# Designing a minibinder against the ribonuclease P protein

The target is the protein component of ribonuclease P from Alphaproteobacteria, or possibly one domain of it. Ribonuclease P is the enzyme that trims the 5′ leader from precursor tRNAs.

Target sequence: MPARPPRLKQRREFQRVSSRGTRVARPGLVLQVLAGTEAPLRVGFTTTKKIGNAVTRNRARRRLREAARILLGEAAPAGYDLVLIGRDATATRDFRTLLGDLRGALKQAGLLKPAPVPDPVP

The site spans helices, strands and loops, with many arginines and lysines alongside polar and hydrophobic residues. The binder is a 65-residue miniprotein.

Starting sequence: QEVEEFSEEEFELYLEMLVDMPSLKVGETRTLSSELNGRTYYLVMYSESSKGPSPVKFYYEDNSQ

Co-folded model of the target and the binder:
Amino acid sequence: MPARPPRLKQRREFQRVSSRGTRVARPGLVLQVLAGTEAPLRVGFTTTKKIGNAVTRNRARRRLREAARILLGEAAPAGYDLVLIGRDATATRDFRTLLGDLRGALKQAGLLKPAPVPDPVP
Amino acid sequence: QEVEEFSEEEFELYLEMLVDMPSLKVGETRTLSSELNGRTYYLVMYSESSKGPSPVKFYYEDNSQ
Repeated sequence: MPARPPRLKQRREFQRVSSRGTRVARPGLVLQVLAGTEAPLRVGFTTTKKIGNAVTRNRARRRLREAARILLGEAAPAGYDLVLIGRDATATRDFRTLLGDLRGALKQAGLLKPAPVPDPVP
Repeated sequence: QEVEEFSEEEFELYLEMLVDMPSLKVGETRTLSSELNGRTYYLVMYSESSKGPSPVKFYYEDNSQ
């Protein structure tokens, strides 16, 4: 299984990304990006309370966490803190479509590089 | 006045405003505002590129109407 990216855990870490970072919106999520952290990439997951009850919010966070594991588990660039914010559709959106939302957001933020050219074998 | 240490209420308001911000055309600036606890909070977003992430700024002013 791909390794999971390290997570943002504390409210102040989320707030730093919120106050200093940039934003990309997709129908299934909002992505915030803080560049220049000089550490391995970390990812935080949250939702607004207005998307639903605790069950819905937990489902949205779990689905975002799984999408991030798939897309950022192996080749994530260093130097970024990310926050993925669940929206009203996040808990129920088709998962392949949700994955496409995150892929598009990461690409728009410049965090997905073109498919790597394999190094030549000497 | 910029907010660097959010209360729980301020952070929740910020997330709601961030999610509610509409898509912007390149070069467009948009400001949302909302009141909380005697302050008016502003979220400003400016779109520099159709393909890049958009800078945002979150700040407040005390209500002194």

Nothing here has been tested in the laboratory: all structures and effects on binding are a model's predictions. Each design makes substitutions in the template, meaning the best design up to that point.

## Leu18 to Met, Asp20 to Ser, Met45 to Lys

Q: What follows from changing Leu18 to Met and Asp20 to Ser in the binder's first helix, and Met45 to Lys in its second strand?

A: Predicted affinity falls sharply, and the starting design remains the template. There, Leu18 lies against target Arg23, Val30 and Gln32, Asp20 forms a salt bridge with target Lys50, and Met45 rests on target Arg23. The variant cannot be placed reliably. Lys45 might repel the arginine, but the three effects cannot be separated.

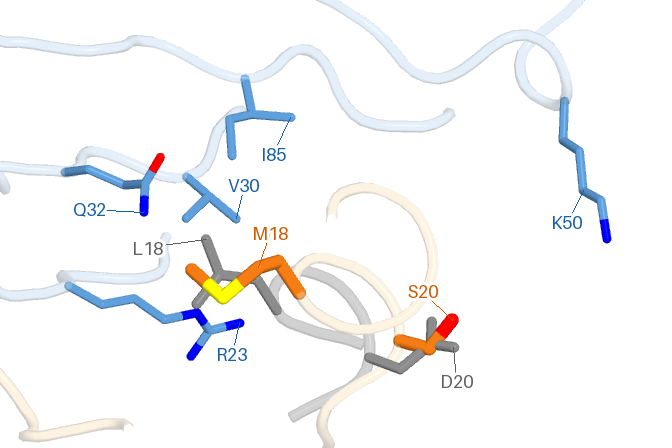
Leu18 to Met and Asp20 to Ser, with old side chains gray, new ones orange, and target Arg23, Val30, Gln32, Lys50 and Ile85 blue. Each close-up shows one of several predicted models, with close polar atoms joined by dashes; the text counts only contacts that most of the models share.

## Val19 to Asp, Asp20 to Leu, Val56 to Asp

Q: How does the binder fare with Val19 to Asp and Asp20 to Leu in the helix, plus Val56 to Asp in the third strand?

A: It is predicted to bind far more weakly and is discarded. In the template, Val19 touches target Arg87 and Val56 touches target Arg23; the variant's position is uncertain. Nearby arginines apparently do not guarantee that aspartate will fit, although removing Asp20's salt bridge to target Lys50 may also matter.

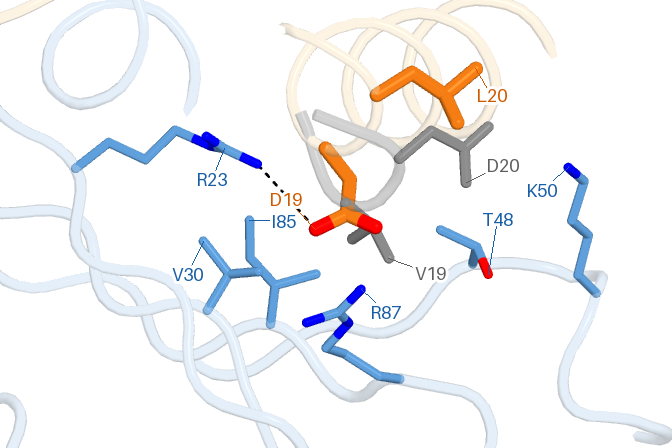
Val19 to Asp and Asp20 to Leu, with target Val30, Lys50, Ile85 and Arg87.

## Glu8 to Asp

Q: What does Glu8 to Asp, in the first helix, do?

A: Predicted affinity is about the same, so Glu8 stays. Both acids form a salt bridge with target Arg11, whose long, flexible side chain can probably accommodate a shorter partner.

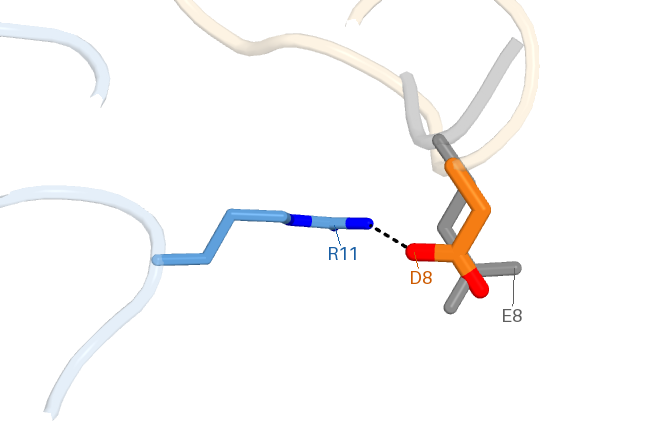
Glu8 to Asp beside target Arg11.

## Met45 to Trp

Q: What is the effect of Met45 to Trp in the second strand?

A: Predicted affinity is lower, and Met45 is retained. Methionine leans on target Arg23, whereas the tryptophan design has no dependable modelled arrangement. A rigid double ring may not fit where a slender chain does.

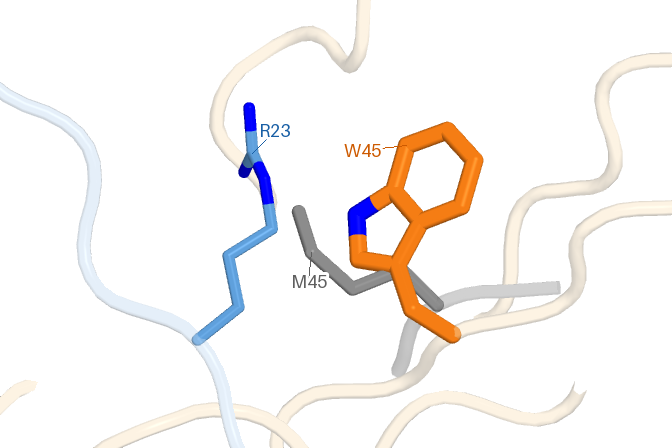
Met45 to Trp beside target Arg23.

## Gly52 to Ile

Q: How does the loop substitution Gly52 to Ile compare with the template?

A: Predicted affinity hardly moves, and the template stands. Glycine's backbone hydrogen bond to target Gln108 gives way to a glancing contact, while binder Pro53 newly meets target Val24. The loss and gain may cancel.

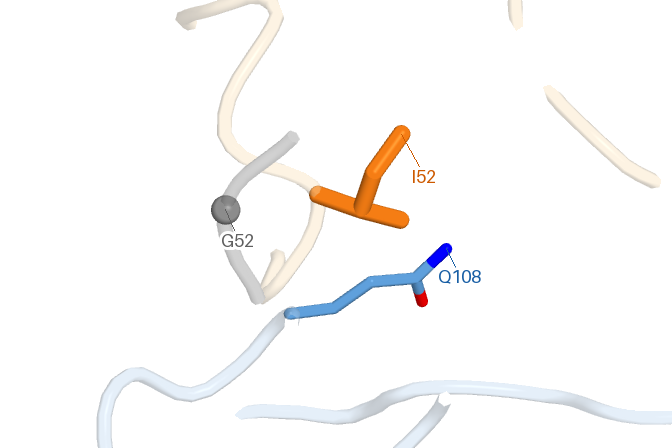
Gly52 to Ile near target Gln108.

## Glu5 to Tyr

Q: What happens with Glu5 to Tyr, in the loop before the helix?

A: The design is predicted to bind about as tightly and is not adopted. Glu5 only grazes target Gln15, while tyrosine lies against target Arg12. An added contact need not improve a design.

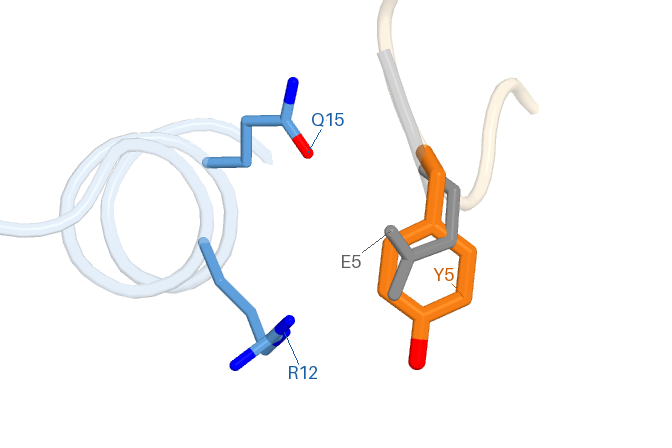
Glu5 to Tyr with target Arg12 and Gln15.

## Glu5 to Gln, Glu8 to Ala, Val19 to Leu

Q: What comes of combining Glu5 to Gln in that loop with Glu8 to Ala and Val19 to Leu in the helix?

A: Predicted affinity falls, leaving the template in place. The modelled complex is too uncertain to show new contacts. Alanine cannot keep Glu8's salt bridge to target Arg11, and leucine may fit differently from valine beside target Arg87. Glu5 has little contact to lose, but no single substitution can be blamed.

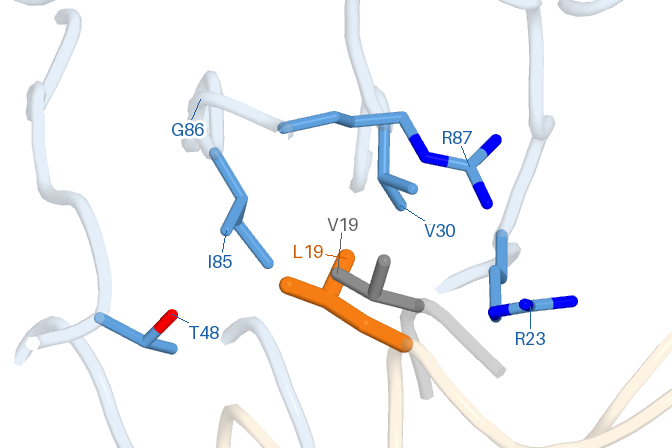
Val19 to Leu with target Arg23, Val30, Ile85 and Arg87.

## Ser23 to Asp

Q: What does Ser23 to Asp do in the loop after the helix?

A: Predicted affinity rises, and this design becomes the template. Serine has no lasting target contact, and aspartate just brushes target Arg23, so charge attraction is a plausible contributor.

The helix's contacts also change. Binder Phe11 gains target Ser18, binder Tyr14 trades a hydrogen bond to target Gln32 for contact with target Ser19, and the backbone of binder Val19 bonds to target Arg23. Meanwhile, binder Leu15 loses target Thr46 and Ile85, so the contacts give no simple explanation.

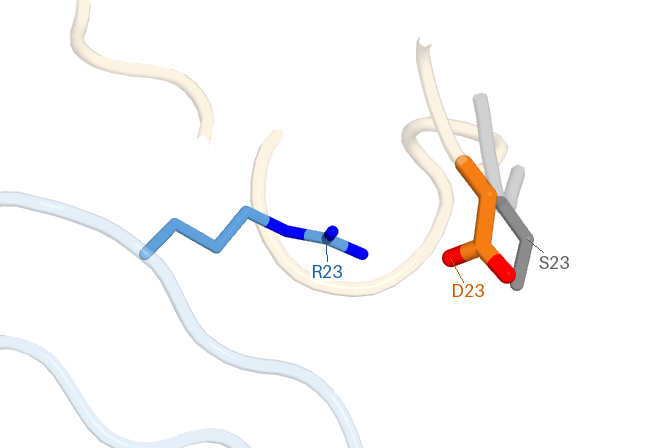
Binder Ser23 to Asp near target Arg23.

## Phe11 to Trp, Val19 to Ile, Met21 to Ala

Q: What results from Phe11 to Trp and Val19 to Ile in the helix, with Met21 to Ala just beyond it?

A: Predicted affinity is much higher, and all three enter the template. Trp11 keeps phenylalanine's contacts with target Phe14, Gln15 and Ser18 and also reaches target Arg11; broad aromatic rings often pair well with arginine. Ile19, like valine before it, sits against target Val30, Ile85 and Arg87. Ala21 keeps a backbone hydrogen bond to target Arg23 and now nestles against it.

Elsewhere, binder Asp23 forms a salt bridge with that arginine, and the backbone of binder Lys51 bonds to target Gln108, though binder Phe6 loses its backbone bond to target Gln15. This comparison supports only the three substitutions together.

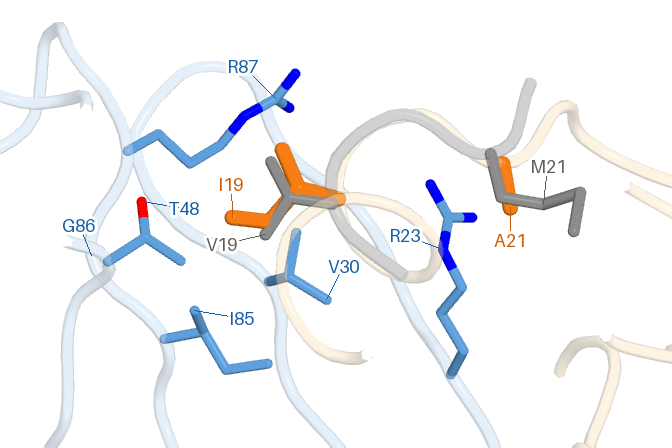
Val19 to Ile and Met21 to Ala, with target Arg23, Val30, Ile85 and Arg87.

## Glu12 to Asp, Ile19 to Val, Pro53 to Ser

Q: How do Glu12 to Asp and Ile19 to Val in the helix fare alongside Pro53 to Ser in a loop?

A: The design is predicted to bind much more weakly and is dropped. Asp12 gains a salt bridge with target Lys49 but loses glutamate's bond to that residue's backbone. Val19 lacks isoleucine's contacts with target Val30 and Ile85. Ser53 bonds to target Thr22 instead of the backbone of target Arg23. Binder residues 19, 21 and 23 also lose interactions with that arginine, suggesting a loosened hold around it.

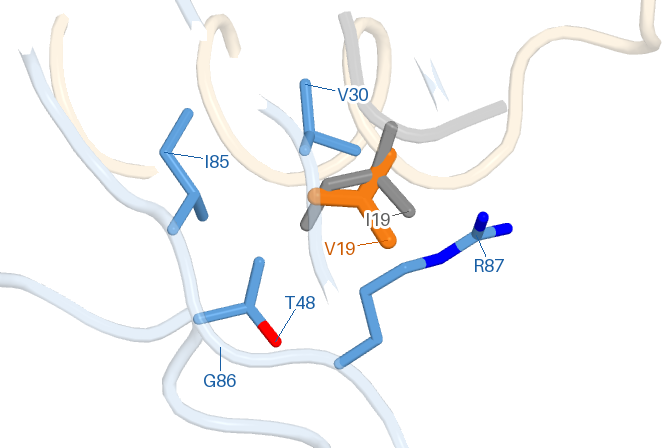
Ile19 to Val with target Val30, Thr48, Ile85 and Arg87.

## Ile19 to Asp

Q: What does the helix substitution Ile19 to Asp do alone?

A: Predicted affinity falls steeply, so Ile19 stays. Isoleucine covers the hydrophobic target residues Val30 and Ile85, while the variant finds no trustworthy placement. Burying a charge there probably costs more than attraction to target Arg87 repays, consistent with the earlier design containing Asp19.

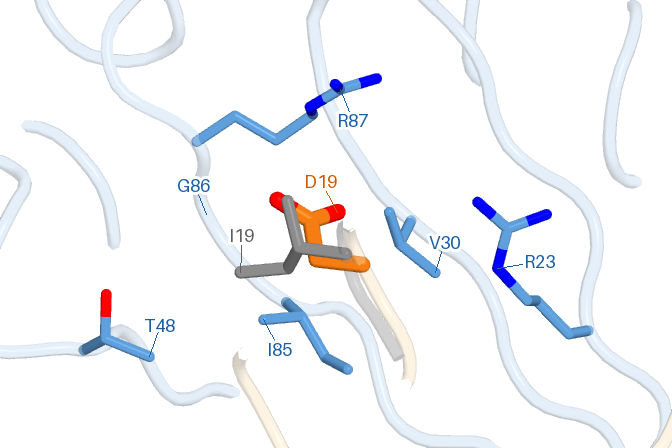
Ile19 to Asp, overlaid on the template's pose, with target Val30, Ile85 and Arg87.

## Glu12 to Asp, Glu16 to Arg, Pro55 to Lys

Q: What follows from Glu12 to Asp and Glu16 to Arg in the helix, plus Pro55 to Lys in the third strand?

A: Predicted affinity is far lower, and none is kept. Asp12 loses glutamate's contact with target Thr48. Arg16 gives up a hydrogen bond to that threonine and puts positive charge near target Lys50. Pro55 rests on target Ser19 and Arg20, whereas lysine only skims target Thr22. The whole binder shifts, and its Trp11 leaves target Arg11. Repulsion and lost packing may both contribute.

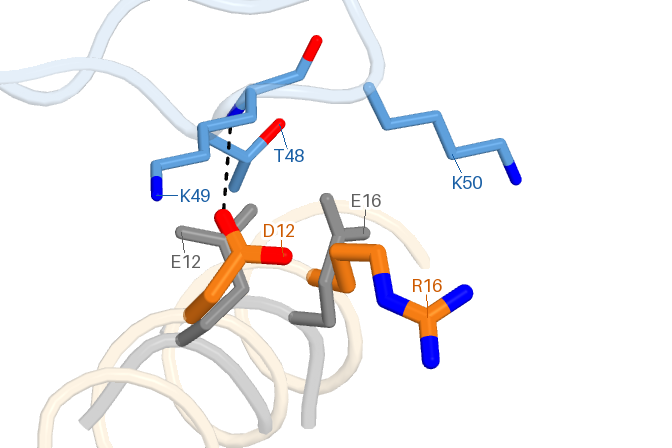
Glu12 to Asp and Glu16 to Arg, with target Thr48, Lys49 and Lys50.

## Glu12 to Asp

Q: What does Glu12 to Asp do by itself?

A: Predicted affinity is essentially unchanged, and the template keeps Glu12. Either acid touches target Thr48 and Lys49 and hydrogen-bonds to the lysine's backbone. The losses in the two earlier Asp12 designs therefore probably arise from their other substitutions, or from the combinations.

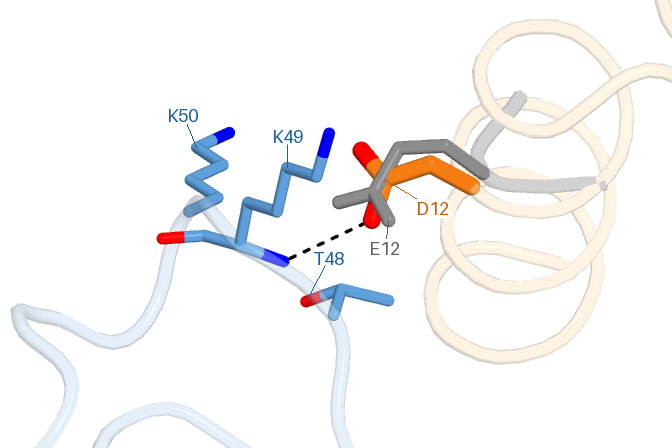
Glu12 to Asp with target Thr48, Lys49 and Lys50.

## Pro53 to Tyr

Q: How does Pro53 to Tyr, just before the third strand, affect the design?

A: It is predicted to bind far more weakly, so Pro53 remains. Tyrosine keeps the backbone pairing with target Arg23 and adds packing and another hydrogen bond there. Other polar contacts appear too, but binder Ala21 stops resting on that arginine, and binder Lys51 loses target Gln108 and Ala109. These mixed changes do not explain so large a drop. Proline's rigidity may shape the loop, which would also fit the Ser53 design.

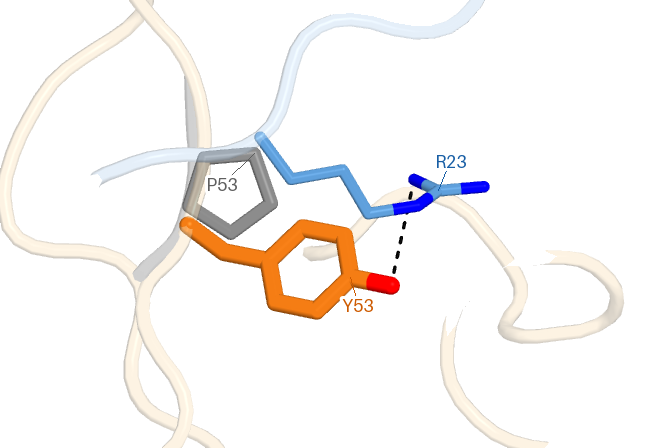
Pro53 to Tyr beside target Arg23.

## Phe6 to Leu

Q: What is the effect of Phe6 to Leu in the loop before the helix?

A: The design is predicted to bind more tightly and becomes the template. Leucine keeps the backbone hydrogen bond to target Arg11 but gives up phenylalanine's contact with target Gln15. Binder Val3 and Glu4 now meet that glutamine, and Val3 also reaches target Ser19. The smaller side chain may let the binder's N-terminus settle against the target helix.

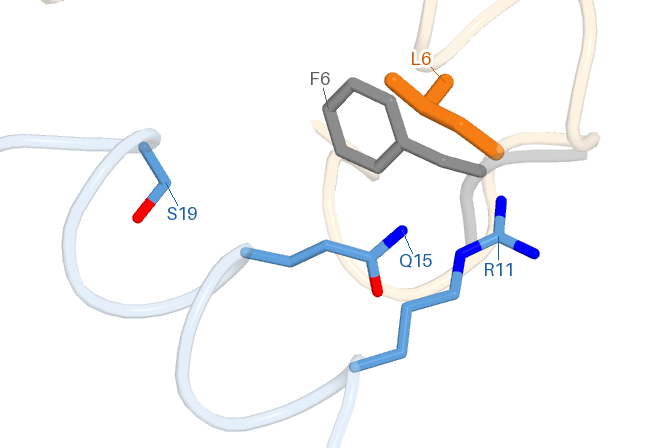
Phe6 to Leu with target Arg11, Gln15 and Ser19.

## Trp11 to Phe

Q: What happens when Trp11 to Phe restores the starting residue at this helix position?

A: Predicted affinity falls, and Trp11 stays. Phenylalanine still meets target Phe14, Gln15 and Ser18 but misses target Arg11. Binder Val3 and Glu4 lose target Gln15, although the backbone of binder Leu6 gains a bond to it. This isolates a benefit of tryptophan in this template, probably from its larger ring.

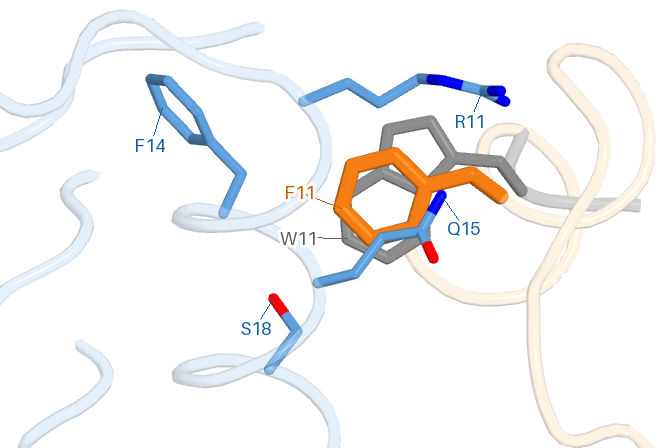
Trp11 to Phe with target Arg11, Phe14, Gln15 and Ser18.

## The overall best design

The best design carries Phe6 to Leu, Phe11 to Trp, Val19 to Ile, Met21 to Ala and Ser23 to Asp. Its predicted affinity is far higher than the starting design's, and its interface is modelled with confidence.

Final sequence: QEVEELSEEEWELYLEMLIDAPDLKVGETRTLSSELNGRTYYLVMYSESSKGPSPVKFYYEDNSQ

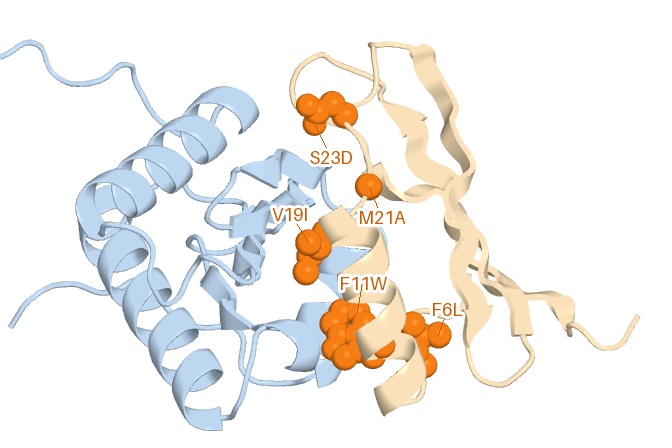
The final complex, with the target pale blue, the binder pale orange and side chains that differ from the start as orange spheres.

## What this target wants from a binder

The predictions favor a binder helix with two hydrophobic anchors: a large aromatic, Trp11, against target Arg11, Phe14, Gln15 and Ser18, and a branched aliphatic, Ile19, against target Val30 and Ile85. Acids accompany them, with Glu8 at target Arg11, and Glu12 and Glu16 along target Thr48 to Lys50. Aspartate alone serves about as well at position 8 or 12.

Target Arg23 is a hub, held by the backbones of binder residues 18, 19, 21 and 53 and the side chain of Met45. Around it, the predictions favor proline at binder position 53 and an acid at 23, although the latter's salt bridge is not among the final contacts. Near the N-terminus, they prefer leucine to phenylalanine at 6, while 5 and 52 each tolerate the single substitution tried.

The predictions argue against aspartate at binder position 19, tryptophan at 45 and tyrosine at 53. Positive charge at 16, 45 or 55 and aspartate at 56 also look unfavorable, though that evidence comes only from combined substitutions.